The target is PTS sugar transporter subunit IIA from Marinilactibacillus, possibly a single domain of it.

Target sequence: MSDKTFKALLDVELKNRADLIKVLSTYLDLEIQENLDRLLRDREEHGSIEIAEEIILPHFESKMTESQVIIIRPNHKIKWSEKIKEVKLIIVIFLKKNETDTIKRQISQYTRKLADENYLEYLMKTETVDFNN

Starting nanobody, numbered sequentially along the chain: QVQLVESGGGLVQAGGSLRLSCAASGYNFDDLDFGWYRQAPGKERELVAGIIAIGGITYYADSVKGRFTISRDNAKNTVYLQMNSLKPEDTAVYYCAAYSGSSDGSTYWGQGTQVTVSS

Co-folded model of the target and the binder:
Amino acid sequence: MSDKTFKALLDVELKNRADLIKVLSTYLDLEIQENLDRLLRDREEHGSIEIAEEIILPHFESKMTESQVIIIRPNHKIKWSEKIKEVKLIIVIFLKKNETDTIKRQISQYTRKLADENYLEYLMKTETVDFNN
Amino acid sequence: QVQLVESGGGLVQAGGSLRLSCAASGYNFDDLDFGWYRQAPGKERELVAGIIAIGGITYYADSVKGRFTISRDNAKNTVYLQMNSLKPEDTAVYYCAAYSGSSDGSTYWGQGTQVTVSS
Repeated sequence: MSDKTFKALLDVELKNRADLIKVLSTYLDLEIQENLDRLLRDREEHGSIEIAEEIILPHFESKMTESQVIIIRPNHKIKWSEKIKEVKLIIVIFLKKNETDTIKRQISQYTRKLADENYLEYLMKTETVDFNN
Repeated sequence: QVQLVESGGGLVQAGGSLRLSCAASGYNFDDLDFGWYRQAPGKERELVAGIIAIGGITYYADSVKGRFTISRDNAKNTVYLQMNSLKPEDTAVYYCAAYSGSSDGSTYWGQGTQVTVSS
């Protein structure tokens, strides 16, 4: 899998949603950085992003240079919103508009693992993430 | 423009099962996230189950976990909600919703289908 697309930030010090937005912005084009909070709020207004207890999958499709799949495990649970008061694992998918079928398939194949509770437990305990397996 | 049509609602005894269908048209179905929502009288609309386009990840409200299953059939442009072990508190109008993750996307809603669970 591409090192430009797939990343993990394990055991990071984050206080809240705003800290996470700042961290995520470092991986994105300037245009997305300026709109990141709005894009996430827009997605959250239309449906839940919580895929398991205290595990969220913020995602959207927009014009950008590189698709991003980022696993974030903070040192301590953070408050995300009034509806999602504690989060222990954040998995973001930022999909480039008109992304190639090859990259879409790589992302899709990886994200299918997220439906497996054993894999989510692995992500909570691992010291490194192997995106190929 | 996305049009959504729900079907499969009805009256069922507690412990019974129903399968709801949501036929979608007017957009590339494969790119949409879908959700089933429900609204009981005097209550706010709540998420029941969702399915994400990328990877097909499913998620559920705690109240329905283990009893309800959301699925999608891209060949038929249809989303399903299999509801097992139904309880009277599941009585509500059930809505299908579709959401494009595109920056110019909107949420699309169906008209709803009534599910009534008698004790």

Every structure and binding effect described here is predicted by computation, not measured.

What does Gly101Asn do in the nanobody's CDR3 loop, given that the starting design has no reliable placement on the target?

Prediction: The change stabilizes the complex. Asn101 hydrogen bonds to target Arg43, and its backbone pairs with that of target Glu61. Replacing flexible glycine probably helps the loop settle against this strand. This design becomes the parent sequence.

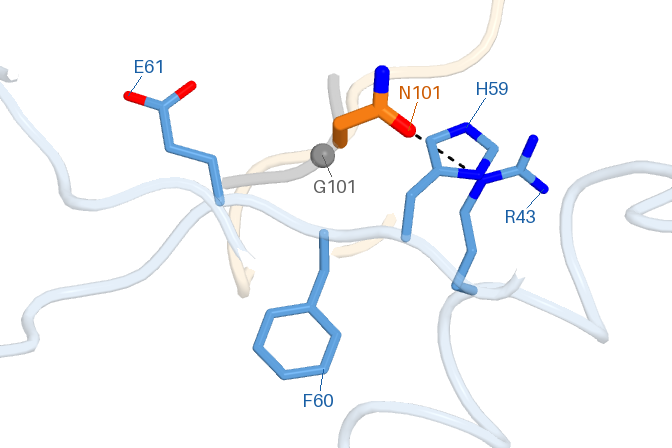
Gly101Asn near target Arg43, His59 and Glu61, with the old side chain gray, the new one orange and target residues blue. Only one of the repeated predictions is pictured each time, with dashes for its possible hydrogen bonds; a bond that most other predictions lack is treated as absent in the text.

Tyr99 in CDR3 rests against target His46 and Gly47. What happens when Tyr99Phe removes its hydroxyl?

Prediction: Computed binding holds steady, and the parent sequence stays. Phe99 still lies against target His46, though the CDR2 loop loses contacts with target Ser108 and Thr111. The hydroxyl seems dispensable.

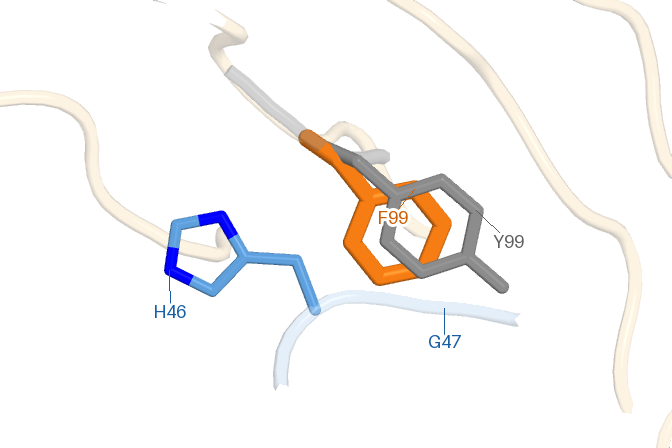
Tyr99Phe beside target His46 and Gly47.

Ile57 in CDR2 contacts target Thr111 and Leu114. In CDR3, Ser103 grazes target Leu39, Asp42 and Glu61, and the Gly105 backbone hydrogen bonds to target His46. How does Ile57Val + Ser103Glu + Gly105Pro fare?

Prediction: The modelled interaction gets stronger, and all three changes are carried forward. Val57 meets target Ile51 and Thr111, while Pro105 sits against target Asp42 and His46. Glu103 reaches target Leu39 and hydrogen bonds to target Ser62 and the backbones of Glu61 and Lys63. A stiffer, better anchored CDR3 could explain the gain, but no single change can be credited.

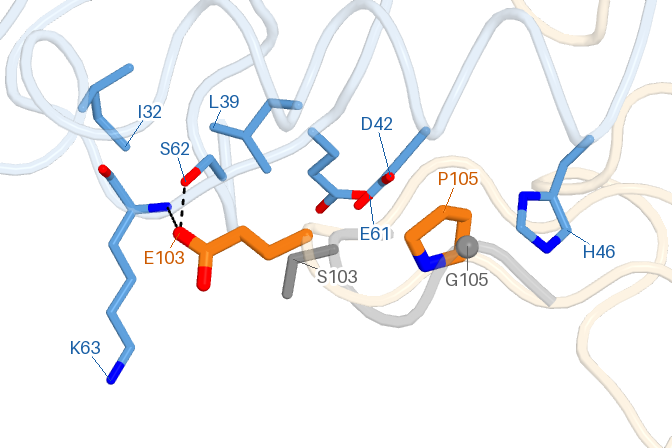
Ser103Glu and Gly105Pro with target Leu39, Asp42, His46, Glu61, Ser62 and Lys63.

Tyr59 in CDR2 lies across target Ser48 and Ile51 and hydrogen bonds to the Ser48 backbone. What is the effect of Tyr59Gly?

Prediction: Computed binding goes down, so Tyr59 stays. Gly59 only skims target Glu50 and Ile51. Binder Leu47 picks up a contact with target Ser48, but that apparently cannot replace the surface the ring covered.

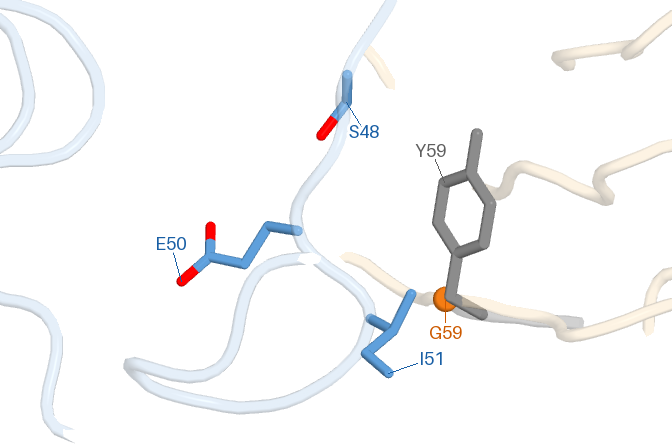
Tyr59Gly beside target Ser48, Glu50 and Ile51.

Ile52 in CDR2 contacts target Leu57 and His59, Tyr99 covers target His46 and Gly47, and Glu103 holds target Leu39 and Glu61 through Lys63. What comes of Ile52Trp + Tyr99His + Glu103Gln?

Prediction: The complex is greatly destabilized, with no dependable docking position, and the changes are dropped. Tryptophan may be too bulky against the target strand, though the other two changes could contribute.

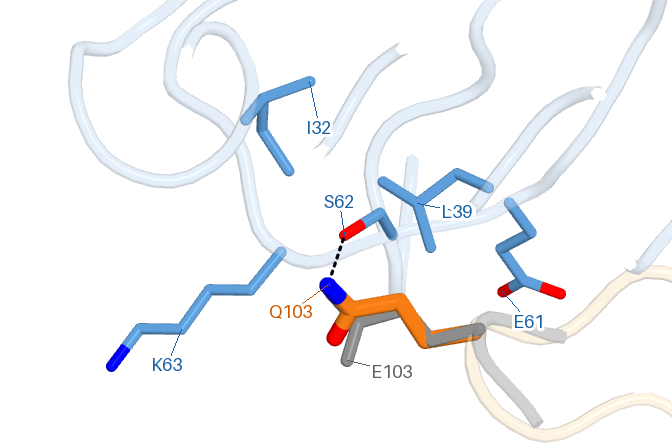
Glu103Gln with target Leu39, Glu61, Ser62 and Lys63.

Gly55 in CDR2 lightly brushes Ser108, Thr111 and Arg112 on a target helix. How does the complex respond to Gly55Thr?

Prediction: The modelled interaction is about as strong as before, and glycine is kept. Thr55 contacts target Thr111, and binder Ile54 reaches target Lys104. There seems to be room for a small side chain but little reward for it.

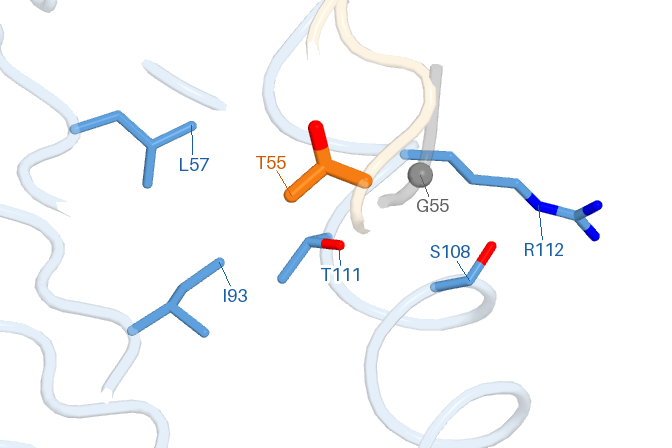
Gly55Thr near target Ser108, Thr111 and Arg112.

With Ile52 against target Leu57 and His59, Tyr99 against target His46 and Gly47, and CDR3's Ser106 just reaching that histidine, what does Ile52Lys + Tyr99Trp + Ser106Thr do?

Prediction: Computed binding falls sharply, and the nanobody has no trustworthy placement. The parent sequence stands. Burying a lysine charge beside target Leu57 could be costly, as could a larger ring at binder position 99, but this round cannot separate them.

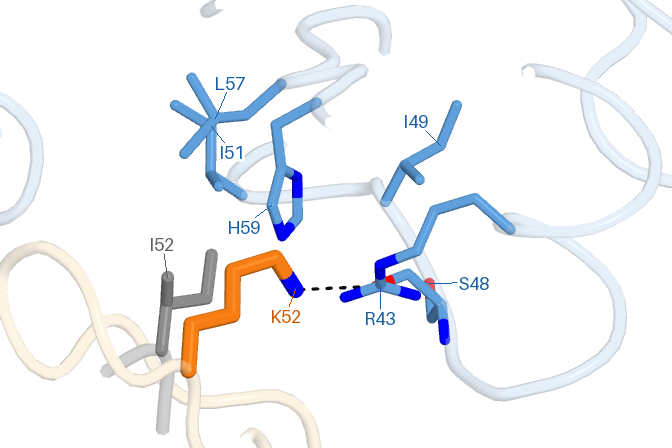
Ile52Lys with target Arg43, Ile51, Leu57 and His59.

Ile54 in CDR2 nestles against target Leu95, Ile107 and Ser108. Gly55 skims target Ser108, Thr111 and Arg112, and Ser102 in CDR3 grazes target Glu61. What follows from Ile54Leu + Gly55Arg + Ser102Gly?

Prediction: The modelled interaction becomes far weaker, with no well-defined binding position, so none is kept. Arg55 might crowd the helix or repel target Arg112. An altered fit at Leu54 or a looser loop at Gly102 is also plausible.

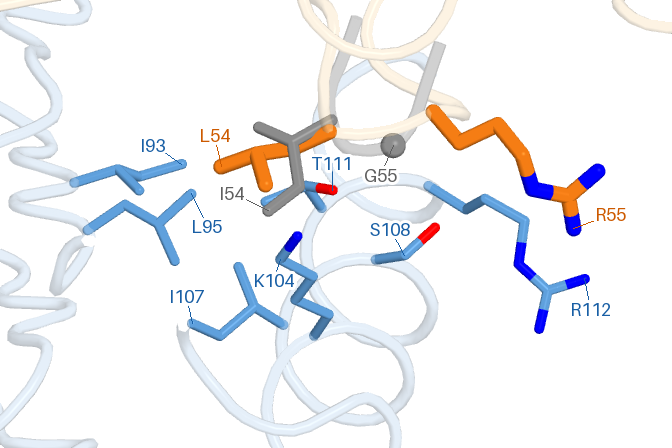
Ile54Leu and Gly55Arg with target Ile93, Leu95, Ile107, Ser108 and Arg112.

Tyr99 lies on target His46 and Gly47, and Ser106 has only a glancing contact with that histidine. What about Tyr99Phe + Ser106Asp?

Prediction: The pair strongly stabilizes the complex and joins the parent sequence. Phe99 covers the same two residues, and Asp106 remains at the fringe of target His46, so the contacts do not explain the gain. Tyr99Phe alone made little difference in an earlier parent sequence, which hints at a role for the aspartate, perhaps through charge or loop shape.

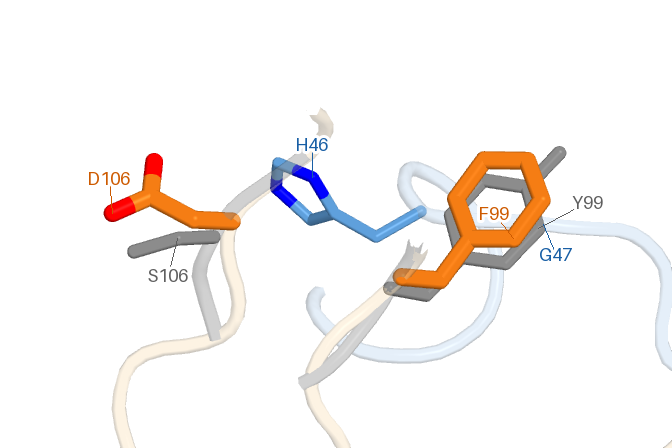
Tyr99Phe and Ser106Asp beside target His46 and Gly47.

Ile54 now fits against target Ile93, Leu95, Ile107 and Ser108, while Asp106 brushes target His46. Where does Ile54Leu + Asp106Glu lead?

Prediction: Computed binding goes down, and both changes are set aside. Leu54 makes only faint contact with those four target residues and Thr111, while Glu106 stays peripheral. Isoleucine's branching may suit this hydrophobic patch better, although the longer acidic side chain could also be responsible.

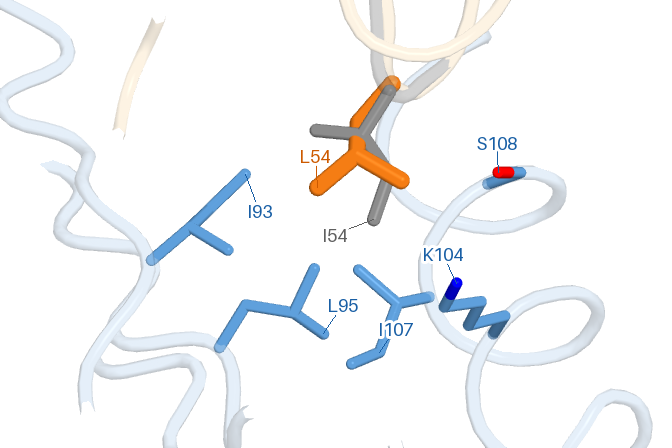
Ile54Leu with target Ile93, Leu95, Ile107 and Ser108.

Ile52 presses on target Leu57 and His59, while Ser100 in CDR3 has no lasting target contact. What does Ile52Thr + Ser100Thr bring?

Prediction: The modelled interaction gets stronger, and both threonines enter the parent sequence. Thr52 only brushes target Leu57 and His59, and Thr100 just reaches target Arg43. These light contacts do not account for the result. A smaller residue at 52 might ease crowding, or Thr100 might steady the loop.

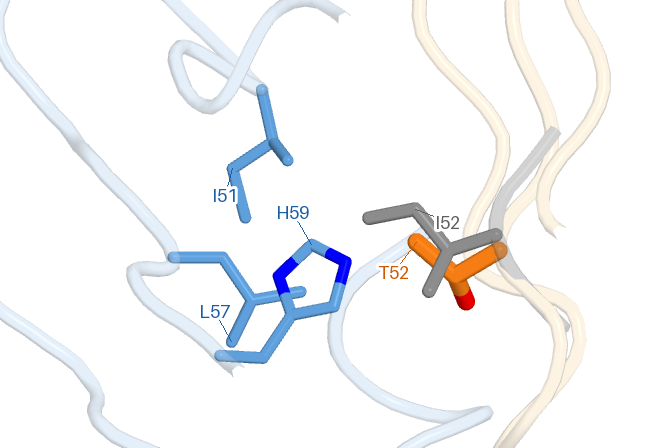
Ile52Thr near target Ile51, Leu57 and His59.

Tyr59 holds target Ser48 and Ile51, Phe99 covers target His46 and Gly47, and Ser102 grazes target Glu61. How does Tyr59Arg + Phe99Leu + Ser102Asp compare?

Prediction: This round greatly destabilizes the complex and is not carried forward. Arg59 hydrogen bonds to target Ser48 and the Glu50 backbone but leaves Ile51. Leu99 keeps the same partners, Asp102 skims target Glu61 and Lys97, and binder Gly55 loses its backbone hydrogen bond to target Ser108. Reduced hydrophobic cover, or an acid placed near target Glu61, may outweigh the new bonds.

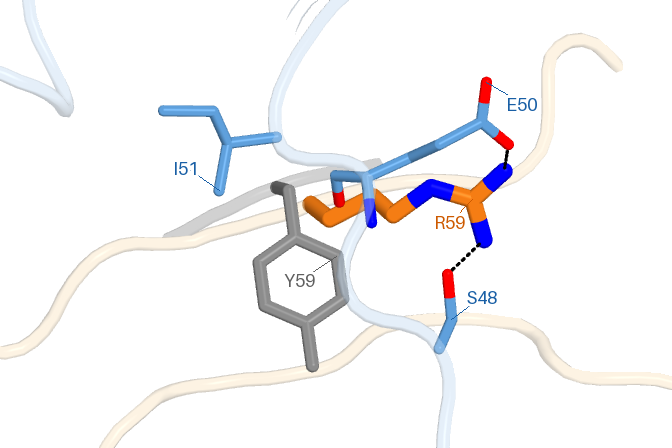
Tyr59Arg beside target Ser48, Glu50 and Ile51.

Pro105 sits against target Asp42 and His46, with a backbone hydrogen bond to the histidine, which Asp106 also brushes. What is the result of Pro105Gln + Asp106Leu?

Prediction: Computed binding drops steeply, leaving the parent sequence in place. Gln105 keeps those contacts and adds hydrogen bonds to the backbones of target Leu39 and Arg43, while Leu106 stays at the edge. However, binder Asn101 loses its bond to target Arg43, and binder Tyr59 no longer rests on target Ser48. Giving up proline's rigidity, aspartate's charge or both may cost more than the new bonds return.

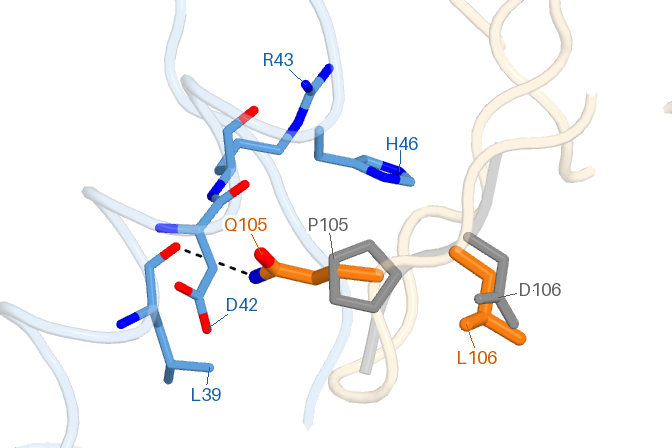
Pro105Gln and Asp106Leu with target Leu39, Asp42, Arg43 and His46.

Asn101 hydrogen bonds to target Arg43 and pairs backbone to backbone with target Glu61. What happens with Asn101Leu?

Prediction: Computed binding is essentially level, and Asn101 remains. Leu101 keeps the backbone pairing and leans on target Arg43 and His59. Nonpolar contact seems able to stand in for the side-chain hydrogen bond, suggesting that the shared backbone pairing matters more.

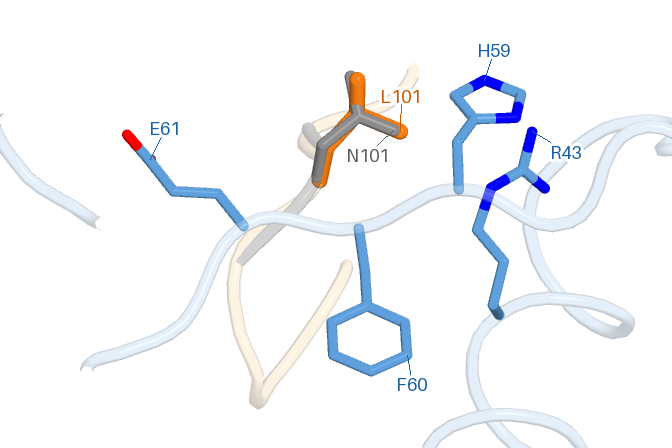
Asn101Leu near target Arg43, His59 and Glu61.

Tyr59 covers target Ser48 and Ile51 and bonds to the Ser48 backbone, while Phe99 lies over target His46 and Gly47. What does Tyr59Met + Phe99His do?

Prediction: The complex is about as stable as before, and the parent sequence is retained. Met59 spans target Ser48, Glu50 and Ile51. His99 keeps phenylalanine's partners and adds a hydrogen bond to the target His46 backbone, though binder Ile54 loses touch with target Leu95. Both replacements probably cover enough of the same surface.

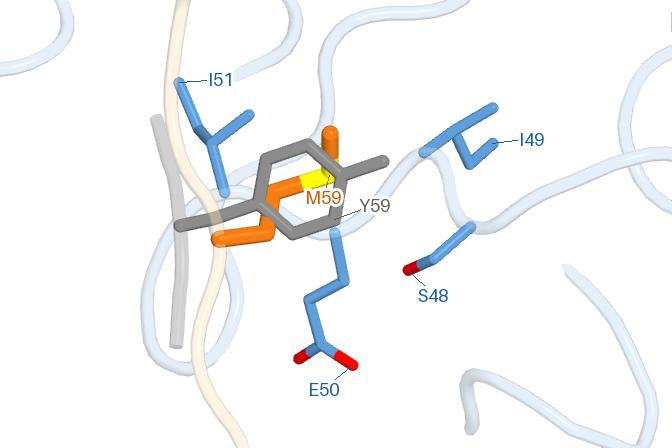
Tyr59Met with target Ser48, Glu50 and Ile51.

Tyr59 engages target Ser48 and Ile51, and Glu103 contacts target Leu39 and hydrogen bonds to target Ser62. How does Tyr59Phe + Glu103Asp turn out?

Prediction: The modelled interaction hardly shifts, and neither change is adopted. Phe59 keeps target Ile51 but loses Ser48. Asp103 no longer reaches target Leu39, yet still bonds to Ser62 and pairs with the Glu61 backbone. Covering Ile51 and bonding to Ser62 may be the more important jobs.

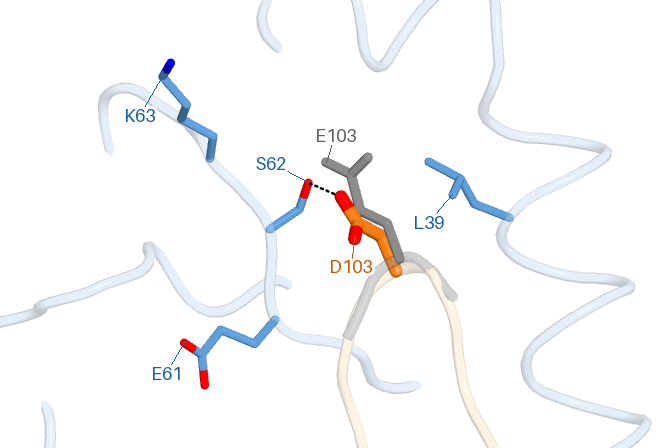
Glu103Asp with target Leu39, Glu61, Ser62 and Lys63.

Which design comes out best overall?

Prediction: The design carrying Ile52Thr + Ile57Val + Tyr99Phe + Ser100Thr + Gly101Asn + Ser103Glu + Gly105Pro + Ser106Asp has a confidently modelled interface and far stronger computed binding than the start.

Final sequence: QVQLVESGGGLVQAGGSLRLSCAASGYNFDDLDFGWYRQAPGKERELVAGITAIGGVTYYADSVKGRFTISRDNAKNTVYLQMNSLKPEDTAVYYCAAFTNSEDPDTYWGQGTQVTVSS

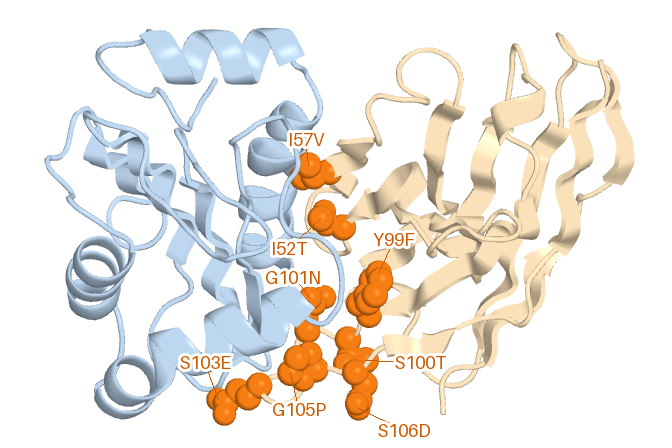
The whole final complex, with the target pale blue, the binder pale orange and side chains that differ from the start as orange spheres.

What does this target want from a binder?

The predictions favor a CDR3 anchored along the target's Glu61 strand and around its His46. Binder position 101 pairs with the Glu61 backbone and accepts asparagine or leucine. An acidic residue at 103 bonds to target Ser62, while a ring at 99 and proline at 105 lie against target His46, which binder Thr107 also hydrogen bonds. Asp106 appears favorable despite little direct contact. From CDR1, Asp33, never varied, forms a salt bridge with target Arg43.

In CDR2, the predictions favor well-fitted hydrophobic contact: Ile54 against target Ile93, Leu95 and Ile107, and Val57 against target Ile51, Leu57, Thr111 and Leu114. Binder position 59 needs tyrosine, phenylalanine or methionine over target Ile51, and small residues suit binder positions 52 and 55.

The clearest thing to avoid is stripping the side chain from binder position 59. Tryptophan or lysine at 52, leucine at 54, arginine at 55 or 59, and replacing Pro105 or Asp106 are also suspect, though each accompanied weaker predicted binding only alongside other changes.